# A nanobody against a cystatin domain-containing protein, mutation by mutation

The target is a cystatin domain-containing protein from *Emiliania huxleyi*.

Target sequence: MPGGLRSLDPADARLAEVVAEVYQTQALERATQASGRNGMLTSRPTVVEAASQVVAGTNYFVKLRLASGEYAHARIYDHFGSVTLTAVQVAKSEADPLKYF

Starting nanobody, numbered sequentially along the chain shown: QVQLVESGGGLVQAGGSLRLSCAASGFTISRFNTRWYRQAPGKEREWVAAIRSVGGSTYYADSVKGRFTISRDNAKNTVYLQMNSLKPEDTAVYYCNVIRNVGVGRTVDYWGQGTQVTVSA

The predicted pose of the binder on its target:
């Protein structure tokens, strides 16, 4: 398994750019729709909690409060200035712990 | 028709400068993260620099930091790589790549055909 997660400030500037990208490209919205959750992203989501793992780039693990009020966990890989939304877990609650996935 | 075309390569003496261009047609380059890669004969392709679509943050490989600068001109739909203080080890084919994530595990990316840079001692 990769190295352990480290807590990251949800307001981290680089994370903000990464989350903004997956929102603006509609990658996150398409992921929620593919899981049967429509209308979740009528506005930009809020990062509520975050962690990171440094590899050749950075894996971000984020707890997001969506515009719908539902929570999702997302894994986003930032490598050499490219951003890949690698996984999304929908139908989360605020209390669900952010874990590696 | 979607196309990326690199230009500006050539032969230059060590210590010299070149500016590479990556011109996009058929799509808006600022909506993608843009990266420069290079490949020397007999070596694996290596990442050189990137400019992010959101926020315009720039990133560089350690081997080129302080010497190379990536920039974007949205009006010309073009990304540039300014290469200063060139060394013989910078000799390679330079490739422009754009990438945009559009879903989980779903990306759209385009590559140019490359432009040769040769730095003589």
């Amino acid at each position: 398994m990769p190295g352990g997660l480290r807590s990251l400030d949800p307001a981290d500037a680089r994370l903000a750019e990464v989350v903004a990208e997956v929102y603006q490209t509609q990658a996150l919205e398409r992921a929620t729709q593919a899981s049967g959750r429509n209308g979740m992203l009528t506005s930009r989501p809020t990062v509520v909690e975050a962690a990171s793992q440094v590899v050749a780039g950075t894996n971000y693990f984020v707890k997001l409060r969506l515009a719908s009020g539902e929570y999702a966990h997302a894994r986003i890989y930032d490598h050499f200035g490219s951003v890949t939304l690698t996984a999304v877990q929908v139908a989360k609650s605020e209390a669900d712990p952010l874990k590696y996935f | 028709q979607v196309q990326l075309v690199e230009s500006g390569g050539g032969l230059v003496q060590a210590g010299g400068s070149l500016r590479l261009s990556c011109a996009a047609s058929g799509f808006t380059i600022s909506r993608f993260n843009t990266r420069w890669y290079r490949q020397a004969p007999g070596k694996e392709r290596e990442w050189v620099a990137a400019i992010r679509s959101v926020g315009g943050s720039t990133y560089y490989a350690d081997s080129v930091k302080g010497r190379f600068t990536i920039s974007r001109d949205n009006a010309k739909n073009t990304v540039y790589l300014q290469m200063n203080s060139l060394k013989p080890e910078d000799t390679a084919v330079y490739y422009c790549n754009v990438i945009r994530n559009v879903g989980v595990g779903r990306t759209v990316d385009y590559w140019g055909q490359g432009t040769q840079v040769t730095v003589s001692a």

The structures and binding outcomes described here were all computed; none was measured in the laboratory.

## Trial 1: p.Val104Lys/p.Gly105Tyr/p.Thr107Leu

The starting design was the first baseline. All three mutations fell in CDR3. Val104 packed against Leu85 and Thr86 of the target, Gly105 shared a backbone-to-backbone hydrogen bond with target Leu85, and Thr107 only grazed target Thr84. The triple mutant is predicted to be deleterious, so the baseline stayed as it was. The model gave no reliable placement for the new side chains. Lysine's charge probably suits the largely nonpolar Val104 site poorly, though the three effects cannot be separated.

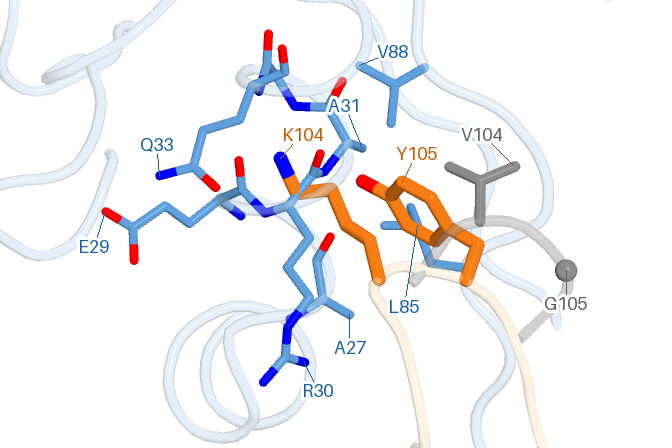
Close-up of p.Val104Lys and p.Gly105Tyr laid onto the earlier pose, with the old side chains in gray, the new ones in orange and target residues, including Arg30, Ala31 and Leu85, in blue. In every panel, a dashed line is a polar contact in that particular model; the text counts only contacts that most of the models share.

## Trial 2: p.Ser53Lys/p.Tyr59Lys/p.Val104Ile

In CDR2, Ser53 lay at the edge of target Glu21 and Tyr59 packed on target Arg14. In CDR3, Val104 still covered target Leu85 and Thr86. Predicted binding was weaker with the three mutations together, and none was kept. Their contacts could not be modelled with confidence. One likely cost is Lys59, which would bring a positive charge towards target Arg14, itself positive.

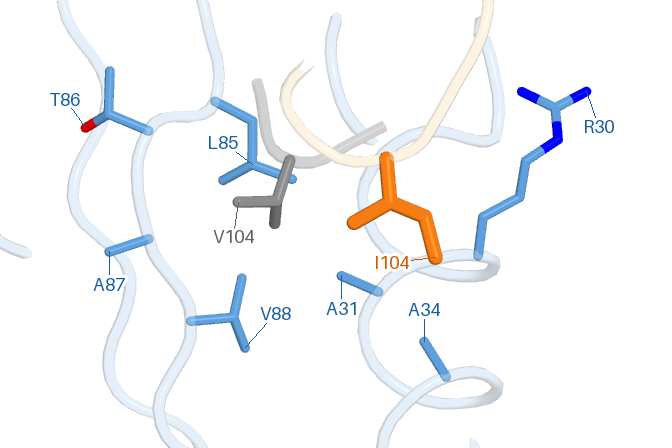
Close-up of p.Val104Ile laid onto the earlier pose, near target residues Ala31, Leu85, Thr86 and Val88.

## Trial 3: p.Asn33Tyr/p.Arg52His/p.Gly55Phe

Asn33, in CDR1, hydrogen-bonded to target Glu21 and to the backbone of target Gly81. Arg52, in CDR2, formed salt bridges with target Glu17 and Asp78, despite sitting near the like-charged Arg14. Gly55 made only slight contact with target Glu17. The combination is predicted to destabilize the complex, and the baseline was retained. No dependable new contacts emerged. Histidine is usually less positively charged than arginine, which may have weakened the pairing with the target's acidic residues.

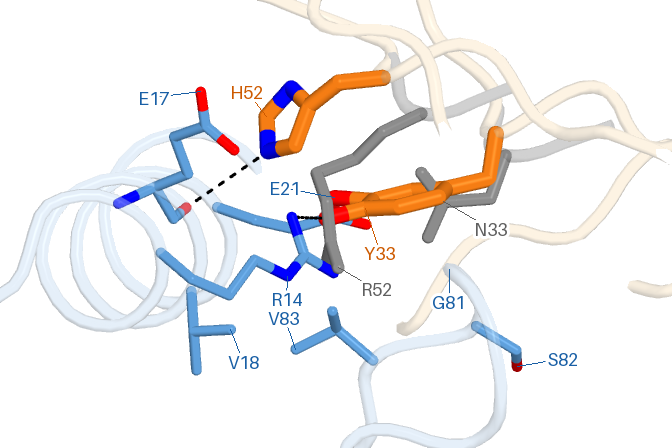
Close-up of p.Asn33Tyr and p.Arg52His, with target residues Glu17, Glu21, Gly81 and Ser82 among those drawn.

## Trial 4: p.Tyr59Phe/p.Gly105Ser

Tyr59 packed on target Arg14, and Gly105 paired through its backbone with target Leu85. Predicted binding was reduced by this pair of small changes, which were not carried forward. The interface of the variant remained uncertain. Phenylalanine keeps the aromatic ring and serine adds only a small polar group, so the known contacts do not explain the loss.

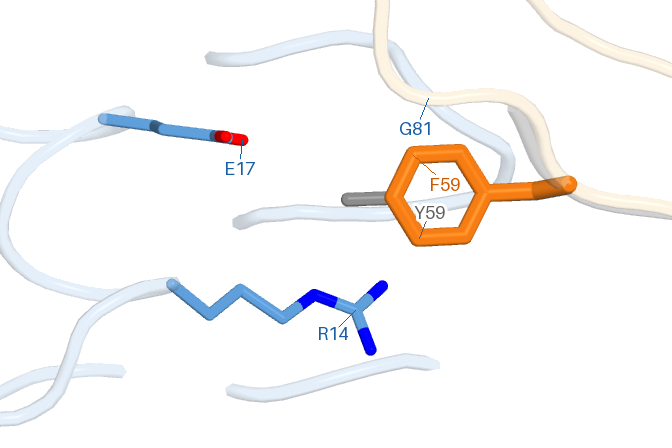
Close-up of p.Tyr59Phe laid onto the earlier pose, with target residues Arg14, Glu17 and Gly81.

## Trial 5: p.Arg52Lys/p.Tyr59Thr/p.Gly105Ile

This trial changed Arg52, with its salt bridges to target Glu17 and Asp78; Tyr59, packed on target Arg14; and Gly105, bonded through its backbone to target Leu85. The result is predicted to be deleterious, leaving the baseline in place. The new contacts could not be assigned. Lysine preserves the positive charge, but threonine lacks the aromatic surface that had covered target Arg14, a plausible contributor to the loss.

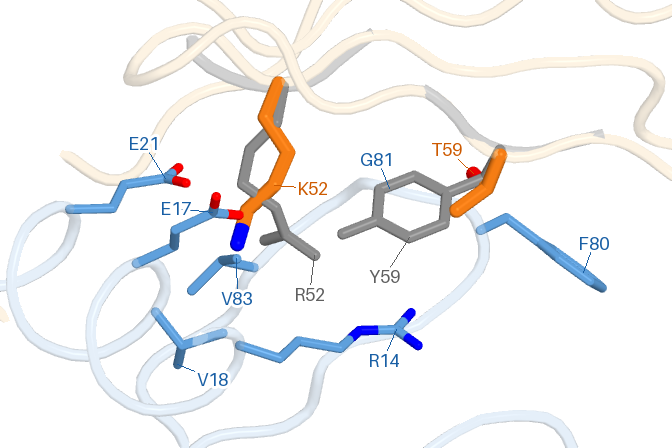
Close-up of p.Arg52Lys and p.Tyr59Thr laid onto the earlier pose, near target residues Arg14, Glu17, Glu21 and Gly81.

## Trial 6: p.Ser57Ala/p.Val102Ala/p.Gly103Asp

Ser57, in CDR2, hydrogen-bonded to target Glu17. In CDR3, the backbone of Val102 bonded to target Arg30, while Gly103 had only marginal contact with target Ala27 and Leu85. Together the mutations are predicted to destabilize the complex, and all were dropped. The model did not settle on a trustworthy arrangement. Alanine has no hydroxyl to replace the Ser57 hydrogen bond, which may account for part of the effect.

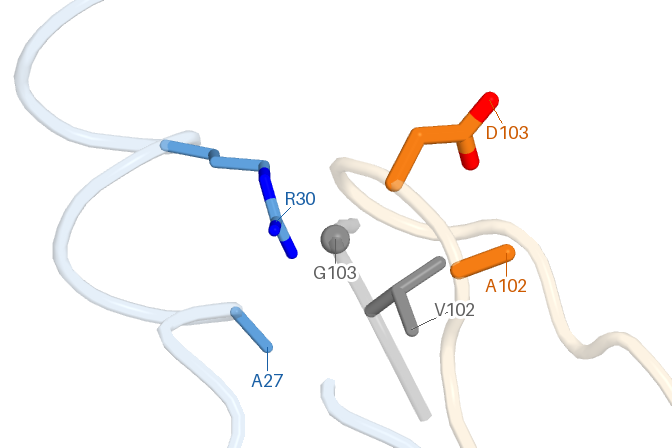
Close-up of p.Val102Ala and p.Gly103Asp laid onto the earlier pose, with target residues Ala27 and Arg30.

## Trial 7: p.Val54Leu/p.Gly105Asn

Val54, in CDR2, packed on target Glu21; Gly105 made its backbone pairing with target Leu85. Predicted binding was improved, and both mutations entered the new baseline. Leu54 reached target Ala20 and Gln24 as well as Glu21. Asn105 kept the backbone pairing while its side chain hydrogen-bonded to the backbone of target Thr86 and packed there. Arg52 also gained a salt bridge with target Glu21. Leucine's larger nonpolar surface and asparagine's polar side chain both plausibly helped, but their shares are unknown.

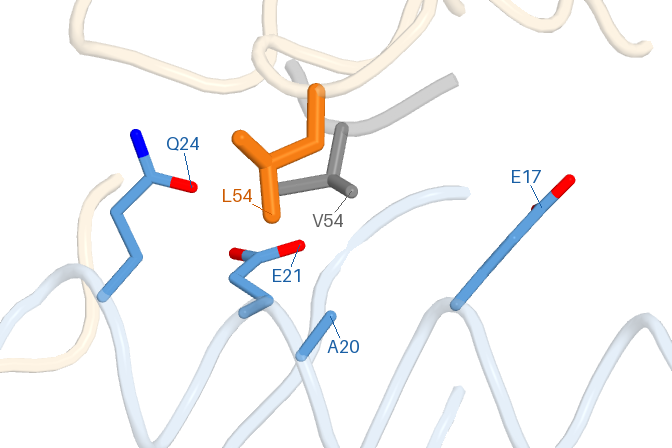
Close-up of p.Val54Leu, with target residues Glu17, Ala20, Glu21 and Gln24.

## Trial 8: p.Asn101Gln/p.Asn105Gly

Asn101, in CDR3, bonded through its backbone to target Thr25 and through its side chain to the backbone of target Leu85, and packed on Thr84 and Leu85. Asn105 held the contacts with target Leu85 and Thr86 just described. Predicted binding was much weaker, so both asparagines stayed. The variant's contacts were unresolved. Glycine cannot supply the side-chain bond made by Asn105, a probable part of the cost; the share due to Gln101 is unclear.

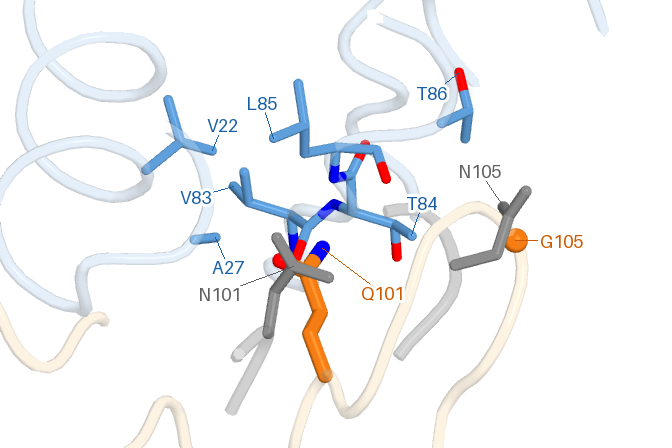
Close-up of p.Asn101Gln and p.Asn105Gly laid onto the earlier pose, near target residues Thr84, Leu85 and Thr86.

## Trial 9: p.Arg52Asn/p.Tyr59Met/p.Val104Phe

In the current baseline, Arg52 formed salt bridges with target Glu17, Glu21 and Asp78. Tyr59 packed on target Arg14 and hydrogen-bonded to target Glu17, and Val104 covered target Leu85 and Thr86. The triple mutant is predicted to be strongly deleterious and was not adopted. Its replacement contacts are unknown. Neutral asparagine cannot form Arg52's salt bridges, a likely source of some of the loss.

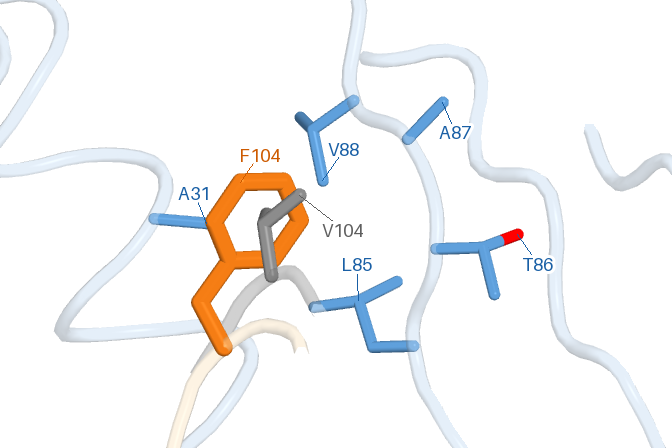
Close-up of p.Val104Phe, with target residues Ala31, Leu85, Thr86 and Val88 among those drawn.

## Trial 10: p.Arg35Lys/p.Tyr59Gly/p.Gly103Asp

Arg35, in CDR1, packed on target Ser82. Tyr59 contacted target Arg14 and Glu17, and Gly103 lay just within reach of target Ala27 and Leu85. These mutations are predicted to destabilize the complex severely, and the baseline was unchanged. No new interface could be described with assurance. Glycine at 59 removes both the aromatic ring and the hydroxyl, which probably contributed.

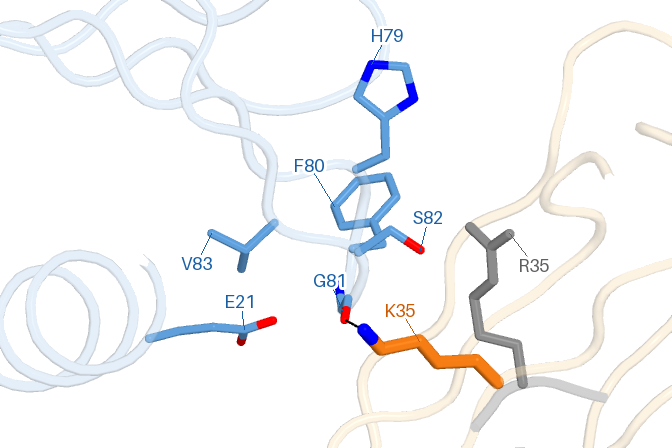
Close-up of p.Arg35Lys, with target residues Phe80, Gly81, Ser82 and Val83 among those drawn.

## Trial 11: p.Ser53Arg/p.Ile99Gln

Ser53 had little contact with target Glu21, whereas Ile99, in CDR3, packed on target Ser82. The pair is predicted to be beneficial, and both mutations were carried forward. Arg53 packed on target Glu21 and formed a salt bridge with it, while Arg52 lost its own bridge to that residue. Gln99 still packed on Ser82 and added a side-chain hydrogen bond to the backbone of target Val83. Opposite charge at 53 and added polarity at 99 fit these gains, though neither was tested alone.

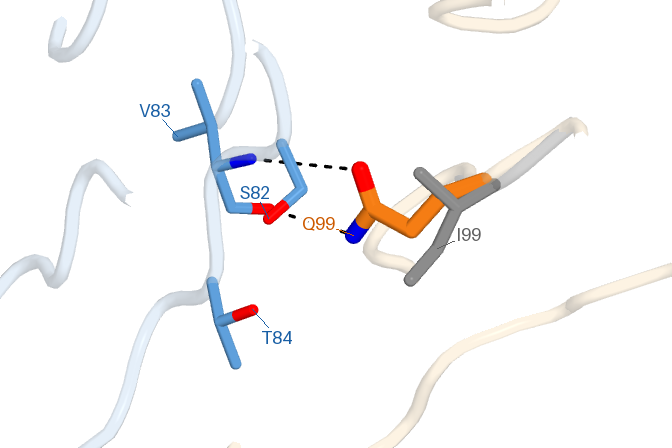
Close-up of p.Ile99Gln, with target residues Ser82, Val83 and Thr84.

## Trial 12: p.Val104Ile/p.Asn105Gly

Val104 packed on target Leu85 and Thr86. Beside it, Asn105 combined a backbone pairing with Leu85 and side-chain contacts to Thr86. Predicted binding was greatly reduced, and neither mutation was kept. Here the contacts were resolved: Ile104 spread further, onto target Ala31 and Val88, while Gly105 retained only the backbone pairing. Loss of the asparagine side chain is the likelier explanation, although the added bulk at 104 could also have mattered.

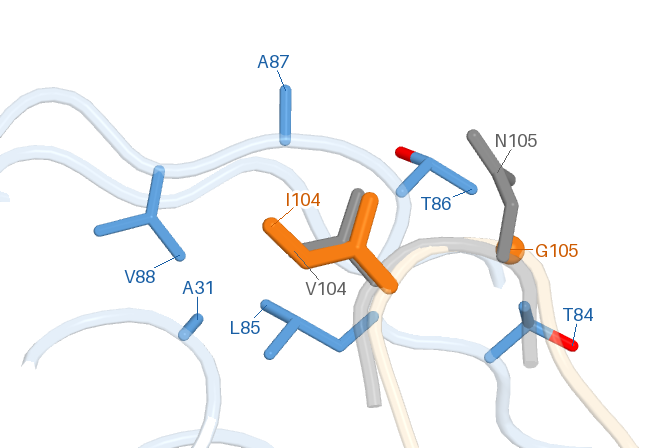
Close-up of p.Val104Ile and p.Asn105Gly, with target residues Ala31, Leu85, Thr86 and Val88 among those drawn.

## Trial 13: p.Arg52Leu/p.Gly103Trp

Arg52 now bridged to target Glu17 and Asp78 and packed on target Gly81. Gly103 still only skirted target Ala27 and Leu85. Predicted binding was far weaker, so Arg52 and Gly103 remained. The altered interface could not be placed reliably. Leucine carries no charge to satisfy target Glu17 and Asp78, which may explain much of the loss; the effect of Trp103 was not isolated.

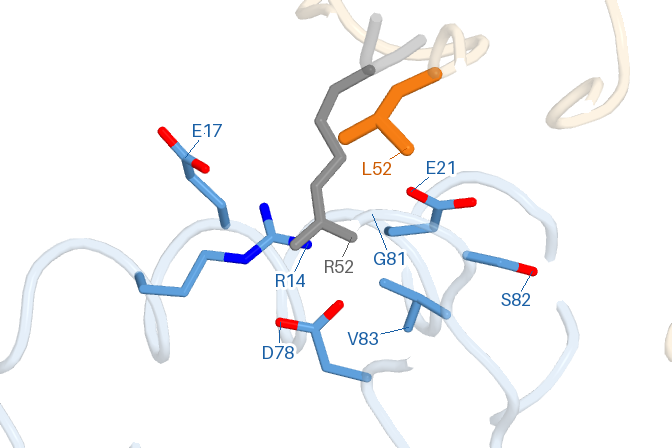
Close-up of p.Arg52Leu, with target residues Arg14, Glu17, Asp78 and Gly81 among those drawn.

## Trial 14: p.Arg53Lys/p.Ser57Gly/p.Gly103Leu

Arg53 packed on and bridged to target Glu21, Ser57 hydrogen-bonded to target Glu17, and Gly103 touched target Ala27 and Leu85 only lightly. The combination is predicted to be strongly deleterious, and the baseline held. The model offered no firm picture of the new contacts. Lysine keeps the charge at 53, but glycine removes the Ser57 hydroxyl, a possible contributor.

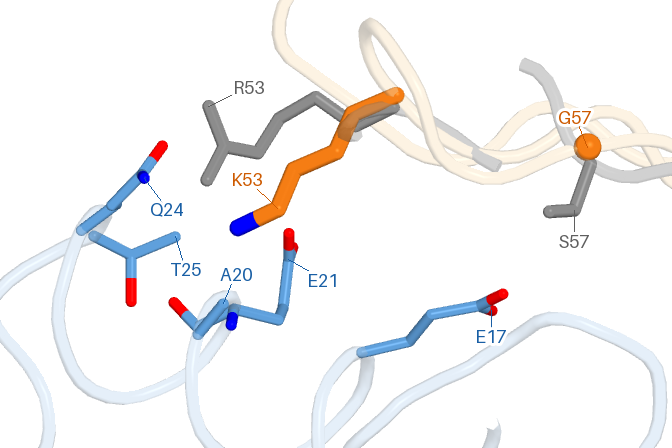
Close-up of p.Arg53Lys and p.Ser57Gly laid onto the earlier pose, near target residues Glu17, Glu21 and Gln24.

## Trial 15: p.Asn33Thr/p.Arg35Tyr/p.Arg53Ala

Asn33 was now only loosely in contact with target Glu21 and Gly81 to Val83. Arg35 hydrogen-bonded to and packed on target Ser82, and Arg53 bridged to target Glu21. Together the mutations are predicted to destabilize the complex markedly, and none was retained. What replaced the old contacts is uncertain. Alanine cannot form the Arg53 salt bridge, a likely cost among three simultaneous changes.

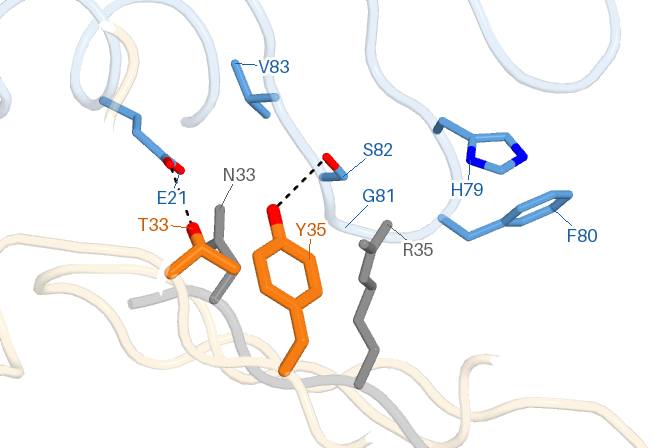
Close-up of p.Asn33Thr and p.Arg35Tyr, with target residues Glu21, Gly81, Ser82 and Val83 among those drawn.

## Trial 16: p.Tyr59Trp/p.Asn105Arg

Tyr59 packed on target Arg14 and hydrogen-bonded to both Arg14 and Glu17 of the target. Asn105 held target Leu85 and Thr86. Predicted binding was much reduced, and the baseline kept Tyr59 and Asn105. The new contacts could not be trusted. Arg105 replaces a compact, neutral side chain with a long, charged one, which may be unfavorable, but this pair alone cannot show which mutation did the damage.

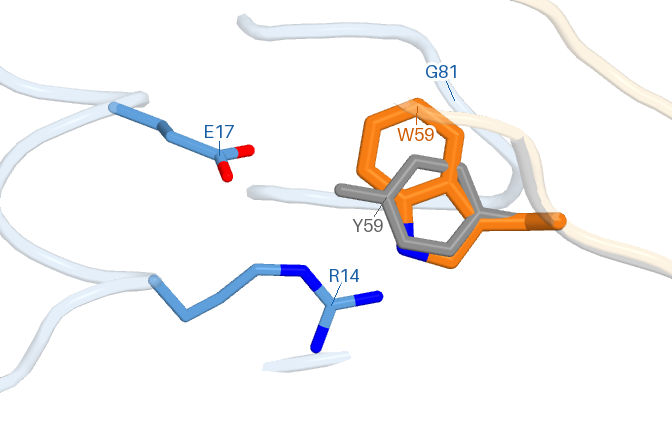
Close-up of p.Tyr59Trp laid onto the earlier pose, with target residues Arg14, Glu17 and Gly81.

## Trial 17: p.Arg31Ile/p.Gly55Thr/p.Tyr59Trp

Arg31, in CDR1, and Gly55, in CDR2, had no lasting contact with the target. Tyr59 retained its packing on target Arg14 and its hydrogen bonds to Arg14 and Glu17. The trio is predicted to stabilize the complex, and all three mutations joined the baseline. Thr55 hydrogen-bonded to and packed on target Glu17, Trp59 still packed on Arg14, and Arg53 gained a hydrogen bond to target Gln24. These offset the loss of Ser57's bond to Glu17 and Leu54's packing on Gln24. Threonine's hydroxyl is a plausible source of benefit; Ile31 made no steady contact that would explain a contribution.

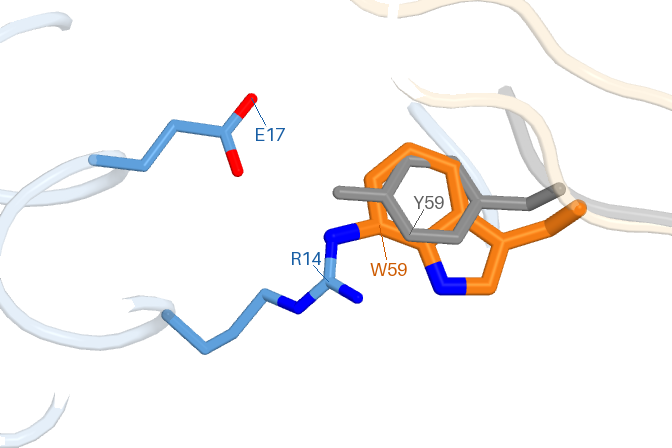
Close-up of p.Tyr59Trp, with target residues Arg14 and Glu17.

## Trial 18: p.Thr55Gly/p.Asn101Leu/p.Val104Thr

Thr55 contacted target Glu17. Asn101 bonded to target Thr25 and Leu85 and packed on Thr84 and Leu85, and Val104 packed on target Leu85 and Thr86. Predicted binding was far weaker, and the mutations were discarded. No credible replacement contacts were found. Leu101 cannot reproduce the asparagine side chain's hydrogen bond, a likely part of the loss alongside the changes at 55 and 104.

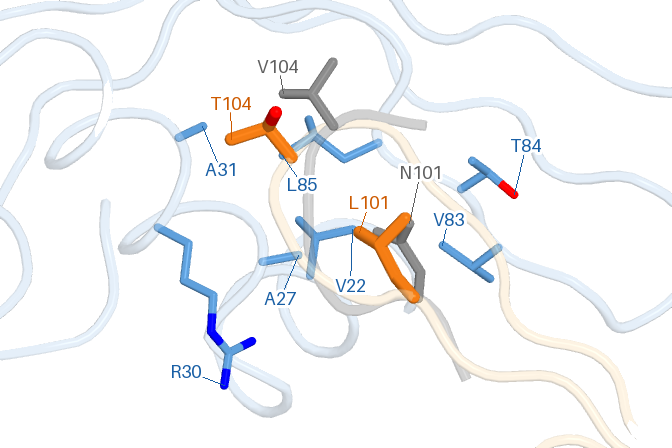
Close-up of p.Asn101Leu and p.Val104Thr laid onto the earlier pose, near target residues Ala27, Arg30, Thr84 and Leu85.

## The overall best design

The best design was the baseline set in trial 17. It combines p.Arg31Ile/p.Ser53Arg/p.Val54Leu/p.Gly55Thr/p.Tyr59Trp/p.Ile99Gln/p.Gly105Asn, and its predicted binding is much stronger than that of the start.

Final nanobody: QVQLVESGGGLVQAGGSLRLSCAASGFTISIFNTRWYRQAPGKEREWVAAIRRLTGSTWYADSVKGRFTISRDNAKNTVYLQMNSLKPEDTAVYYCNVQRNVGVNRTVDYWGQGTQVTVSA

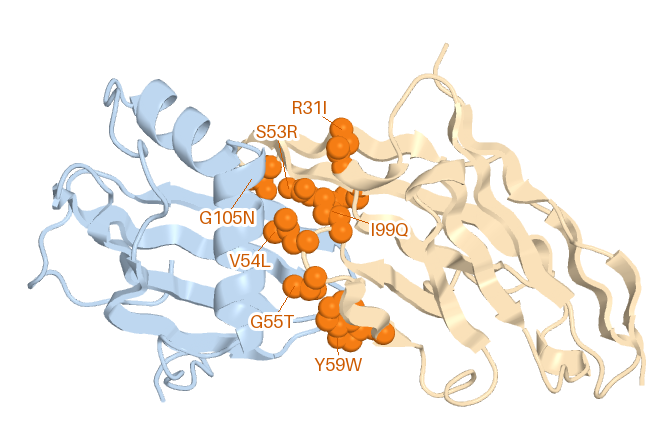
The whole final complex, with the target in pale blue, the nanobody in pale orange and the side chains that differ from the start as orange spheres.

## What this target wants from a binder

The predictions favor a positively charged CDR2 facing the target's acidic residues. Arginine at 52 suits Glu17 and Asp78; every replacement tried there accompanied a loss, even charge-preserving lysine. Arginine at 53 suits Glu21, while leucine at 54 offers nonpolar contact with Ala20 and Glu21. Threonine at 55 can engage Glu17. At 59, an aromatic side chain against Arg14 looks sensible: tryptophan was accepted in the best design, though it also appeared in a losing pair.

In CDR3, the predictions favor glutamine at 99, asparagine at 101 and 105, and valine at 104. The two asparagines hold the strand around Leu85 and Thr86 with side-chain hydrogen bonds to its backbone, and valine adds a modest nonpolar contact. Asn33 and Arg35 in CDR1 are also best kept, on thinner evidence.

What to avoid is losing the charge at 52 or 53, removing the side chain at 105, or substituting 101 or 104 without strong reason. Gly103 is also safer left alone, since acidic and bulky replacements all appeared in losing combinations. Because every trial changed several residues at once, these are preferences to test singly, not proven rules.